# Fitting a nanobody to an aromatic helix and a strand edge

How does one protein surface satisfy greasy rings, charged carboxylates and a stretch of bare backbone all at once? Rings favor burial, carboxylates need water or polar partners, and backbone hydrogen bonds demand close alignment. That was the problem posed by our target, a polymerase nucleotidyl transferase domain-containing protein from Actinomycetes.

Here was the target: MHEVVESKRHEVELLCRELSVRRLDVFGSAVGDAFDAESSDLDVLVEFGEAAGVDYFDHYFSLKEGLERIFGRSVDVVTVSSIKNPYFKKDVMRTREALYAA

And here was the starting nanobody: QLQLQESGPGLVKPSETLSLTCTVSGGSVSSSSYLWSWIRQPPGKGLEWIGHINHRGLANYNPSLENRVTISVDTSKNQFSLKLSSVTAADTAVYYCARPPRRRPRSSLLAYRGQGTLVTVSS

Folding the sequences together gives this model.
């Protein structure tokens, strides 16, 4: 996990607790040597707890906006259940690294 | 002069698939940083976000619909589409395609949208 991401772990943990996130992982370039600290978008995989399901829209976009504020860059927030491509899903699950787990 | 236009059948039979296309002009679906979105409003109810897709083809869906919904992008036609399977009367709504602003998309979900198209689910 790139230092740019790891250095923000505490702020991410506070945001995740506030928004009832069960698990948040980074994947893609942020977990490898390809991450460009100046230009790379950040890819995250999220699982919300049951409380978040009552108002998913607000929780999803609050998380996205909060992560973009924390990292100062665009963040693509993806849920496992939204991934339809099995090859992409396999790659995401292979490369993910936990940033937060409740 | 960004313009979004919904097209598709206005009447769909129960159990069938609702299929809509959004044609984009004055902008490109390949443009990074935007979430090309489908939203609906059932009669007498508030807006319901269905899902969105980005330029990379990564989609996210409302969990209440995710088992029945697919959003796709076709860059060659500058379009993105919605398929909602196994429809019932509860899926009757005005459907909008939209491009929320890059920053603070939650507060301006319909800032750039089509005129909306009513889809009625009836026998």
């Amino acid at each position: 996990m790139h230092e740019v991401v790891e250095s923000k772990r505490h702020e991410v943990e506070l945001l995740c607790r506030e928004l009832s996130v069960r698990r948040l992982d980074v994947f893609g370039s942020a977990v490898g040597d390809a991450f460009d600290a100046e230009s790379s978008d950040l890819d995250v995989l999220v699982e919300f707890g049951e409380a978040a399901g009552v108002d998913y829209f607000d929780h999803y976009f609050s998380l996205k906006e909060g992560l973009e504020r924390i990292f100062g860059r665009s963040v693509d927030v993806v849920t496992v259940s939204s991934i339809k491509n099995p090859y992409f899903k396999k790659d995401v699950m292979r490369t993910r690294e936990a940033l937060y787990a409740a | 002069q960004l313009q979004l236009q919904e097209s598709g059948p206005g009447l769909v039979k129960p159990s069938e698939t609702l299929s809509l296309t959004c044609t984009v002009s004055g902008g490109s679906v390949s443009s990074s940083s935007y979430l090309w979105s489908w939203i609906r409003q059932p009669p007498g109810k508030g807006l319901e976000w269905i899902g969105h897709i980005n330029h990379r083809g990564l989609a996210n869906y409302n969990p209440s619909l995710e088992n029945r919904v697919t959003i796709s992008v076709d860059t060659s036609k500058n379009q993105f589409s919605l398929k909602l399977s196994s429809v019932t009367a509860a899926d009757t709504a005005v459907y909008y395609c939209a491009r929320p602003p890059r920053r603070r998309p939650r507060s301006s979900l319909l800032a750039y949208r089509g005129q909306g198209t009513l889809v009625t689910v009836s026998s």

All structures were modeled, and every effect on binding was a computed estimate, untested at the bench. Numbering runs sequentially along each chain and follows no antibody scheme.

At the outset, the binder's CDR3 and framework covered the target's helical Tyr56, Phe57 and Phe61, while CDR2 reached target Tyr60 and the strand from Asp76 to Thr79. Each step mutated the best design so far, which I will call the template.

## CDR2 beside the target strand

We began with Asn60Phe, which was probably a far looser binder than the template. Binder Asn60 had hydrogen-bonded to target Tyr60 and the backbone of Val77 and Thr79. Phenylalanine instead lay against target Phe48, Tyr56, Tyr60 and Thr79, and the nearby binder backbone lost its bonds to Lys84. The ring may have been too bulky for CDR2 to settle properly.

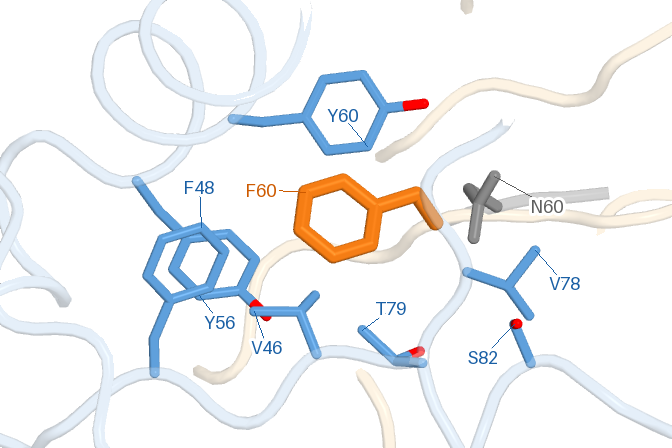
Asn60Phe, with the old side chain gray, the new one orange, and target residues including Phe48, Tyr56 and Tyr60 blue. Dashes in these pictures mark polar contacts in a single prediction; the text goes by what most predictions agree on, which may be fewer bonds.

One would expect the next variant, Asn60Ala with Ser107Arg, to bind more tightly than the template. Alanine gave up asparagine's hydrogen bonds and rested against target Tyr60 and Thr79, while binder Ala59 gained a backbone-to-backbone bond with Thr79. Binder position 107 made no lasting contact before or after. A small residue at 60 plausibly let the backbones pair, although this step did not separate the mutations. Both were carried forward.

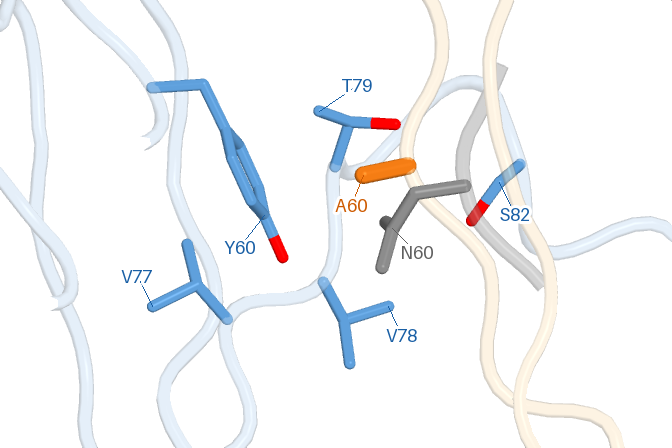
Asn60Ala beside target Tyr60, Val77 and Thr79.

When Ala60Thr and Tyr61Thr were applied, binding was predicted to weaken. Binder Thr60 kept target Tyr60 but lost Thr79. Binder Tyr61 had bonded to Thr79 through its backbone and leaned on Ser81 and Ser82, whereas threonine only grazed target Tyr56. Ala59's backbone pairing also vanished, so perhaps adjacent branched side chains distorted this segment.

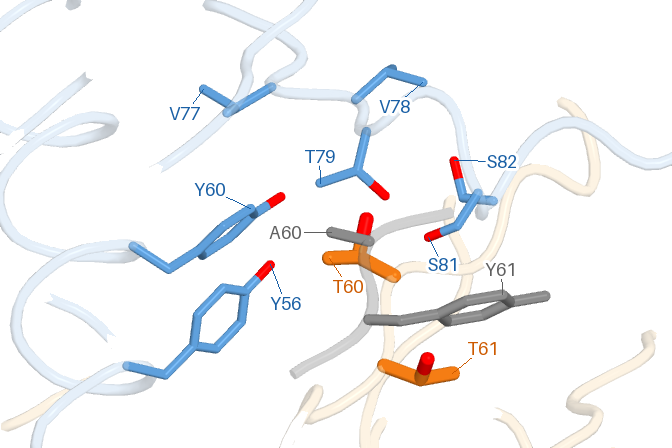
Ala60Thr and Tyr61Thr near target Tyr56, Tyr60, Thr79 and Ser82.

## The acidic patches and the strand's end

With Arg106Tyr and Leu109Val, the modeled grip was about as tight as before. Binder Arg106 had formed salt bridges with target Asp58 and Glu65. Tyrosine replaced them with hydrogen bonds, reaching Glu65 through its backbone, and still covered Phe57 and Phe61. Valine, like leucine, touched Phe57. A new salt bridge from binder Arg102 to target Asp41 may have helped balance the exchange. The template stayed.

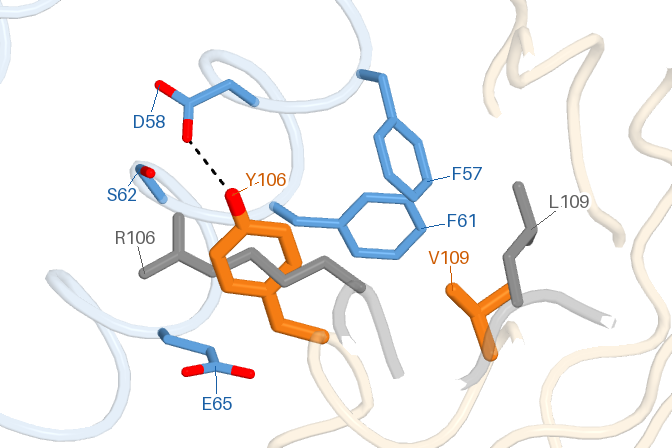
Arg106Tyr and Leu109Val with target Phe57, Asp58, Phe61 and Glu65.

With Arg56Lys and Leu109Arg in place, predicted binding was about the same as the template's. Binder Arg56 had paired with target Asp43 and Asp76, and lysine paired with Asp41 and Asp76. Arg109 retained the contact with target Phe57 and added a salt bridge to Asp55. Exposed ion pairs often earn little because water competes for them. Neither mutation was kept.

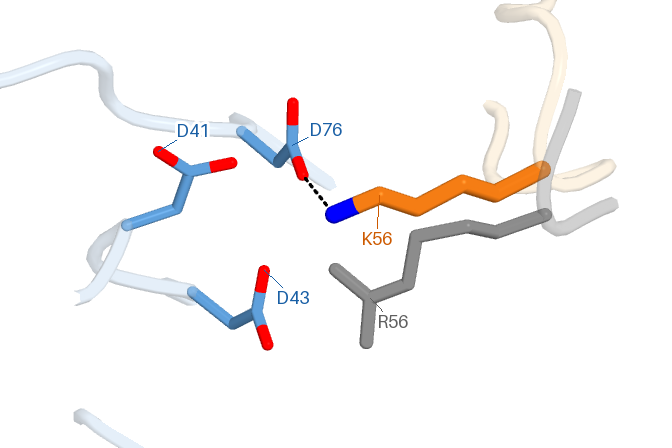
Arg56Lys among target Asp41, Asp43 and Asp76.

In predicted binding, the Tyr61Leu variant was improved. Leucine preserved the backbone bond to target Thr79 and the packing against Ser82, while binder Val69 regained a backbone bond to Lys84. Binder His52 also lost its hydrogen bond to target Tyr60 and picked up Phe57. Removing the ring may have let the surrounding interface settle more comfortably. Leu61 joined the template.

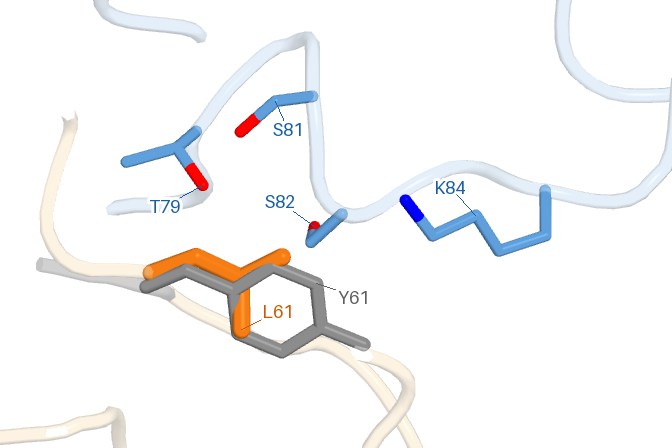
Tyr61Leu beside target Thr79, Ser81, Ser82 and Lys84.

Next came Ala59Gln with Pro105Tyr, probably much looser than the template. Glutamine kept alanine's backbone bonds to target Thr79 and Ser82 and even added contacts with Ser82. Binder Pro105 had rested on target Phe61, but tyrosine found no stable partner. These contacts did not explain so large a drop.

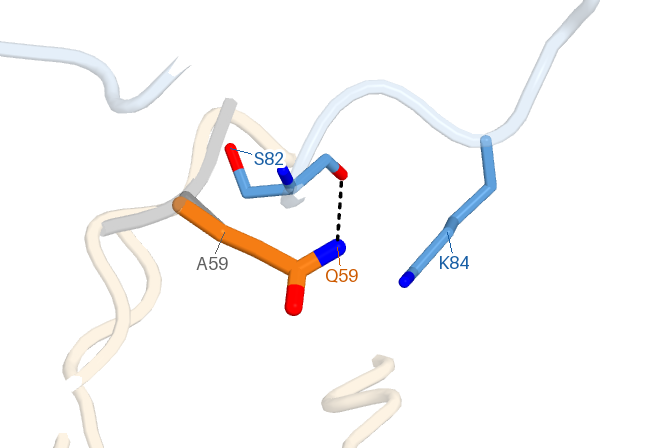
Ala59Gln near target Ser82 and Lys84.

## The loops over the aromatic helix

One would expect the variant carrying Arg104Lys and Arg106Lys to bind about as tightly as the template. Binder Arg106 had engaged target Asp58, Phe61, Ser62 and Glu65, while Arg104 merely brushed Glu65. Now Lys104 took over that patch and Lys106 only skimmed Phe57. One loop position apparently substituted for another, and the template was unchanged.

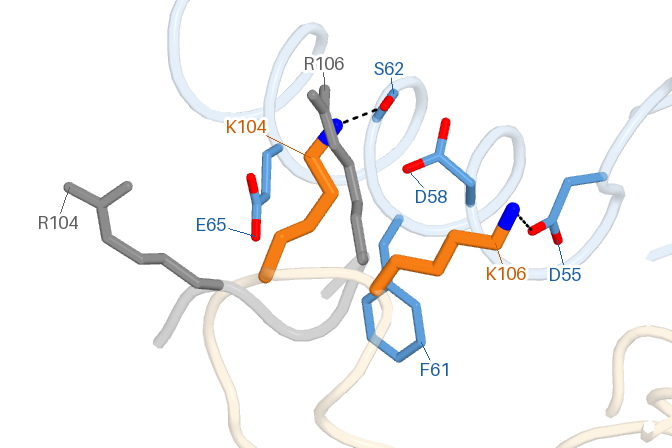
Arg104Lys and Arg106Lys near target Asp58, Phe61 and Glu65, with the old binder laid onto the new pose.

When Arg56His and Arg106Leu were applied, the computed hold on the target weakened. Neither new side chain made a lasting contact, so the salt bridges to target Asp43, Asp76, Asp58 and Glu65 disappeared, along with Arg106's packing on Phe61. Leaving both patches unattended may have been the cost, but the step could not assign it to either mutation.

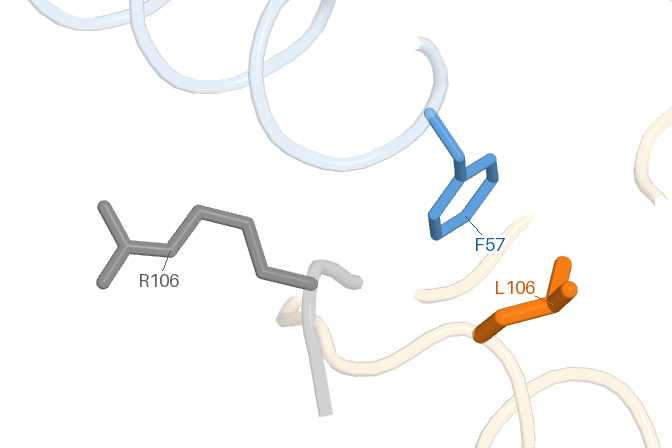
Arg106Leu and target Phe57, with the old binder superimposed on the new pose.

With His52Leu and Pro105Leu, the predicted grip was tighter than before. Binder His52 had lain against target Phe57, Tyr60 and Phe61, by now without a hydrogen bond to any of them. Leucine kept Tyr60 and Phe61, while position 105 lost its contact with Phe61. A nonpolar side chain at 52 plausibly suited those rings better than a polar one, though a contribution from Leu105 remained possible. Both entered the template.

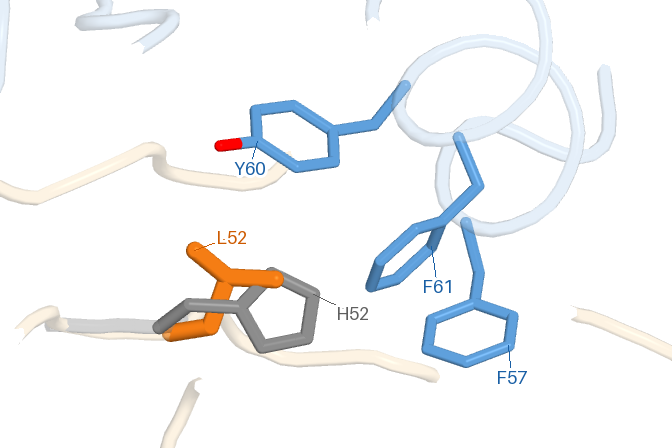
His52Leu against target Phe57, Tyr60 and Phe61.

With Leu52Phe and Arg104Tyr in place, modeled binding was far weaker than the template's. Phenylalanine added target Phe57 to leucine's contacts, but binder Trp49 lost Tyr60 and Pro100 lost Phe57. Arg104, which in this template lay on target Phe61 and formed a salt bridge with Glu65, gave way to a tyrosine that hydrogen-bonded to Asp58. Crowding at 52, the lost charge, or both could have been responsible.

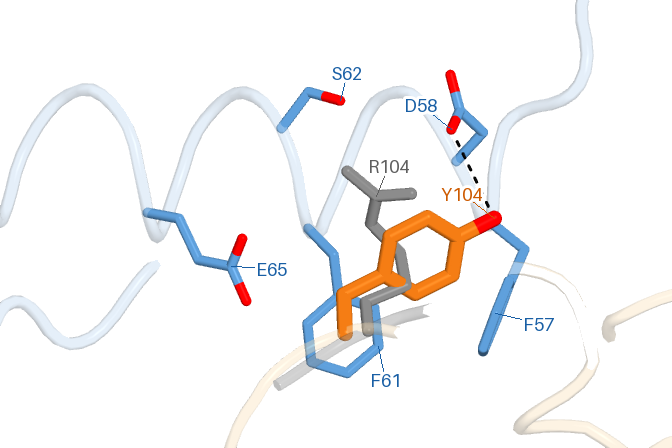
Arg104Tyr with target Phe57, Asp58, Phe61 and Glu65.

## Across CDR2 and CDR3

As for Leu61Ser, its predicted binding was essentially unchanged. Serine exchanged leucine's packing on target Ser81 and Ser82 for a hydrogen bond to Ser81, and the backbone bond to Thr79 survived. That suggested leucine's earlier advantage owed little to being greasy. The template kept Leu61.

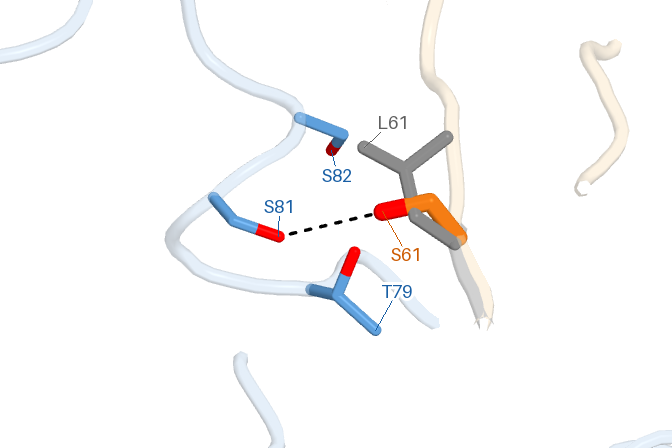
Leu61Ser beside target Thr79, Ser81 and Ser82.

Then came Leu52Tyr with Arg104Lys, probably far looser than the template. Tyrosine touched target Tyr60 and Phe61 as leucine had. Lysine, however, lost arginine's hold on Phe61 and Glu65, and binder Pro100 slipped off Phe61. Since Lys104 had engaged this helix earlier, the larger ring at 52 may have displaced CDR3, although the surrounding sequence also differed.

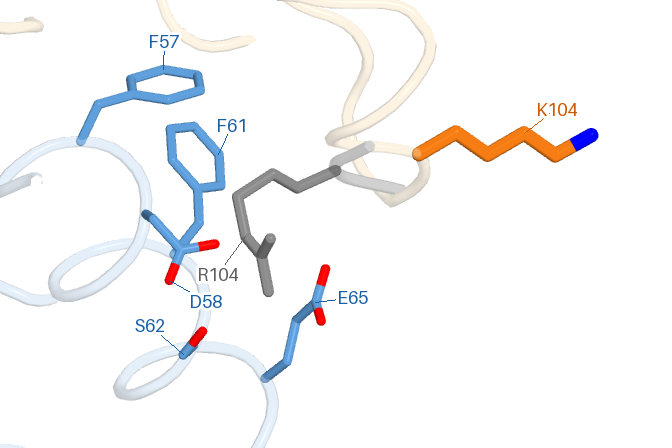
Arg104Lys near target Asp58, Phe61 and Glu65.

One would expect Arg104Asn with Leu109Trp to bind about as tightly as the template. Asparagine gave up the salt bridge to target Glu65 but kept the backbone bond to it and the contact with Phe61. Tryptophan took leucine's place on Phe57. The charge at 104 therefore looked dispensable in this pairing, and the template stood.

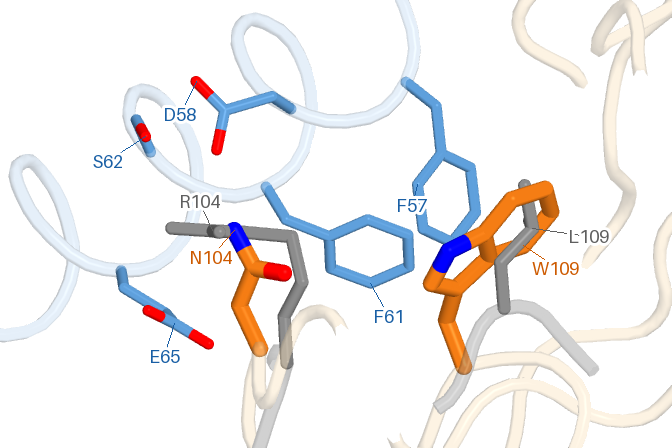
Arg104Asn and Leu109Trp with target Phe57, Phe61 and Glu65.

When Leu52Tyr and Leu58Tyr were applied, binding was predicted to weaken sharply. Binder Leu52 had sat against target Tyr60 and Phe61, and Leu58 against Val78 and Phe88. The variant could not be placed reliably on the target, so there were no new contacts to interpret, and excess bulk remained only a guess.

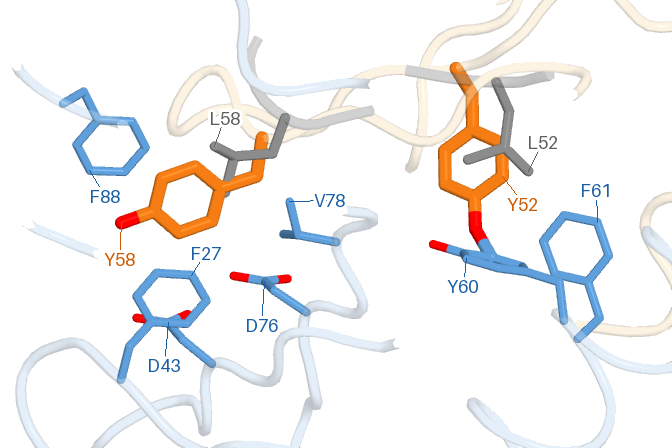
Leu52Tyr and Leu58Tyr with target Tyr60, Phe61, Val78 and Phe88.

With Arg56Asp and Leu109Ile, the modeled grip was about the same as before. Aspartate lost arginine's salt bridges to target Asp43 and Asp76, while binder Leu58 gained contact with Asp76. Isoleucine stayed on target Phe57. Tolerance of a charge reversal suggested that those bridges had contributed little. Neither mutation was adopted.

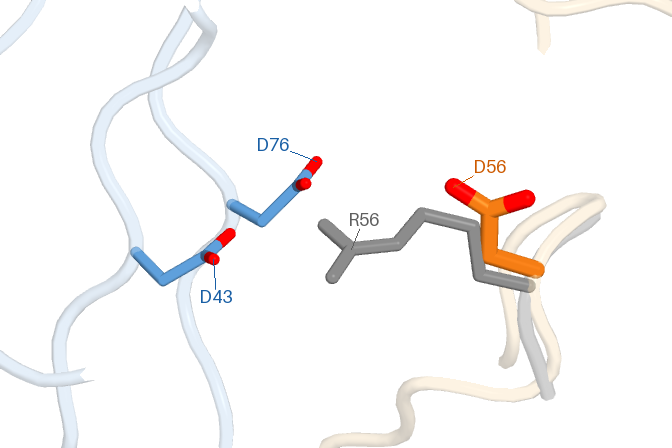
Arg56Asp near target Asp43 and Asp76.

## The whole interface

The best design carried His52Leu, Asn60Ala, Tyr61Leu, Pro105Leu and Ser107Arg. It was predicted to bind far better than the start, with a confidently modeled interface.

Its sequence was: QLQLQESGPGLVKPSETLSLTCTVSGGSVSSSSYLWSWIRQPPGKGLEWIGLINHRGLAALNPSLENRVTISVDTSKNQFSLKLSSVTAADTAVYYCARPPRRRLRRSLLAYRGQGTLVTVSS

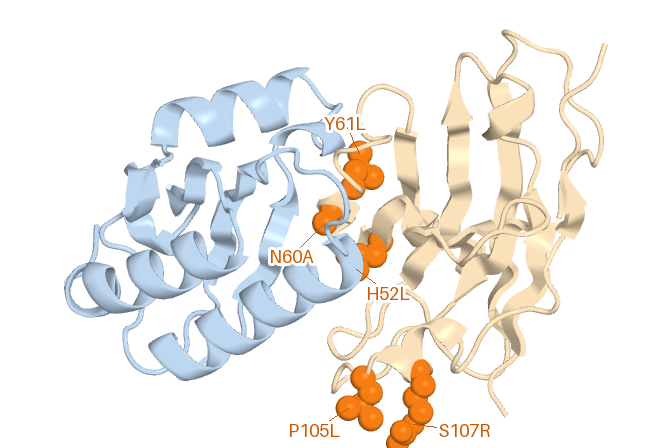
The final complex, with the target pale blue, the binder pale orange, and side chains that differ from the start shown as orange spheres.

So what did this target want? The predictions favored a binder whose backbone at 59 and 61 bonded to target Thr79, with a small alanine between them at 60. Leucine or serine served at 61. Against the target's aromatic helix, they favored a moderate, nonpolar leucine at binder position 52, supported by Leu35, Trp49 and Pro100, while binder Leu58 covered target Val78 and Phe88.

The predictions also favored keeping a CDR3 residue, at 104 or 106, against target Phe61 and Glu65, with a side chain that could be charged or simply polar. Binder position 109 accepted varied side chains on target Phe57, and individual salt bridges appeared negotiable. The clearest things to avoid were phenylalanine at binder position 60 and, with the caveat that they never came alone, phenylalanine or tyrosine at 52. Paired threonines at 60 and 61, and Gln59 together with Tyr105, were also disfavored. At the center of this ring-rich site, the models preferred compact aliphatic side chains.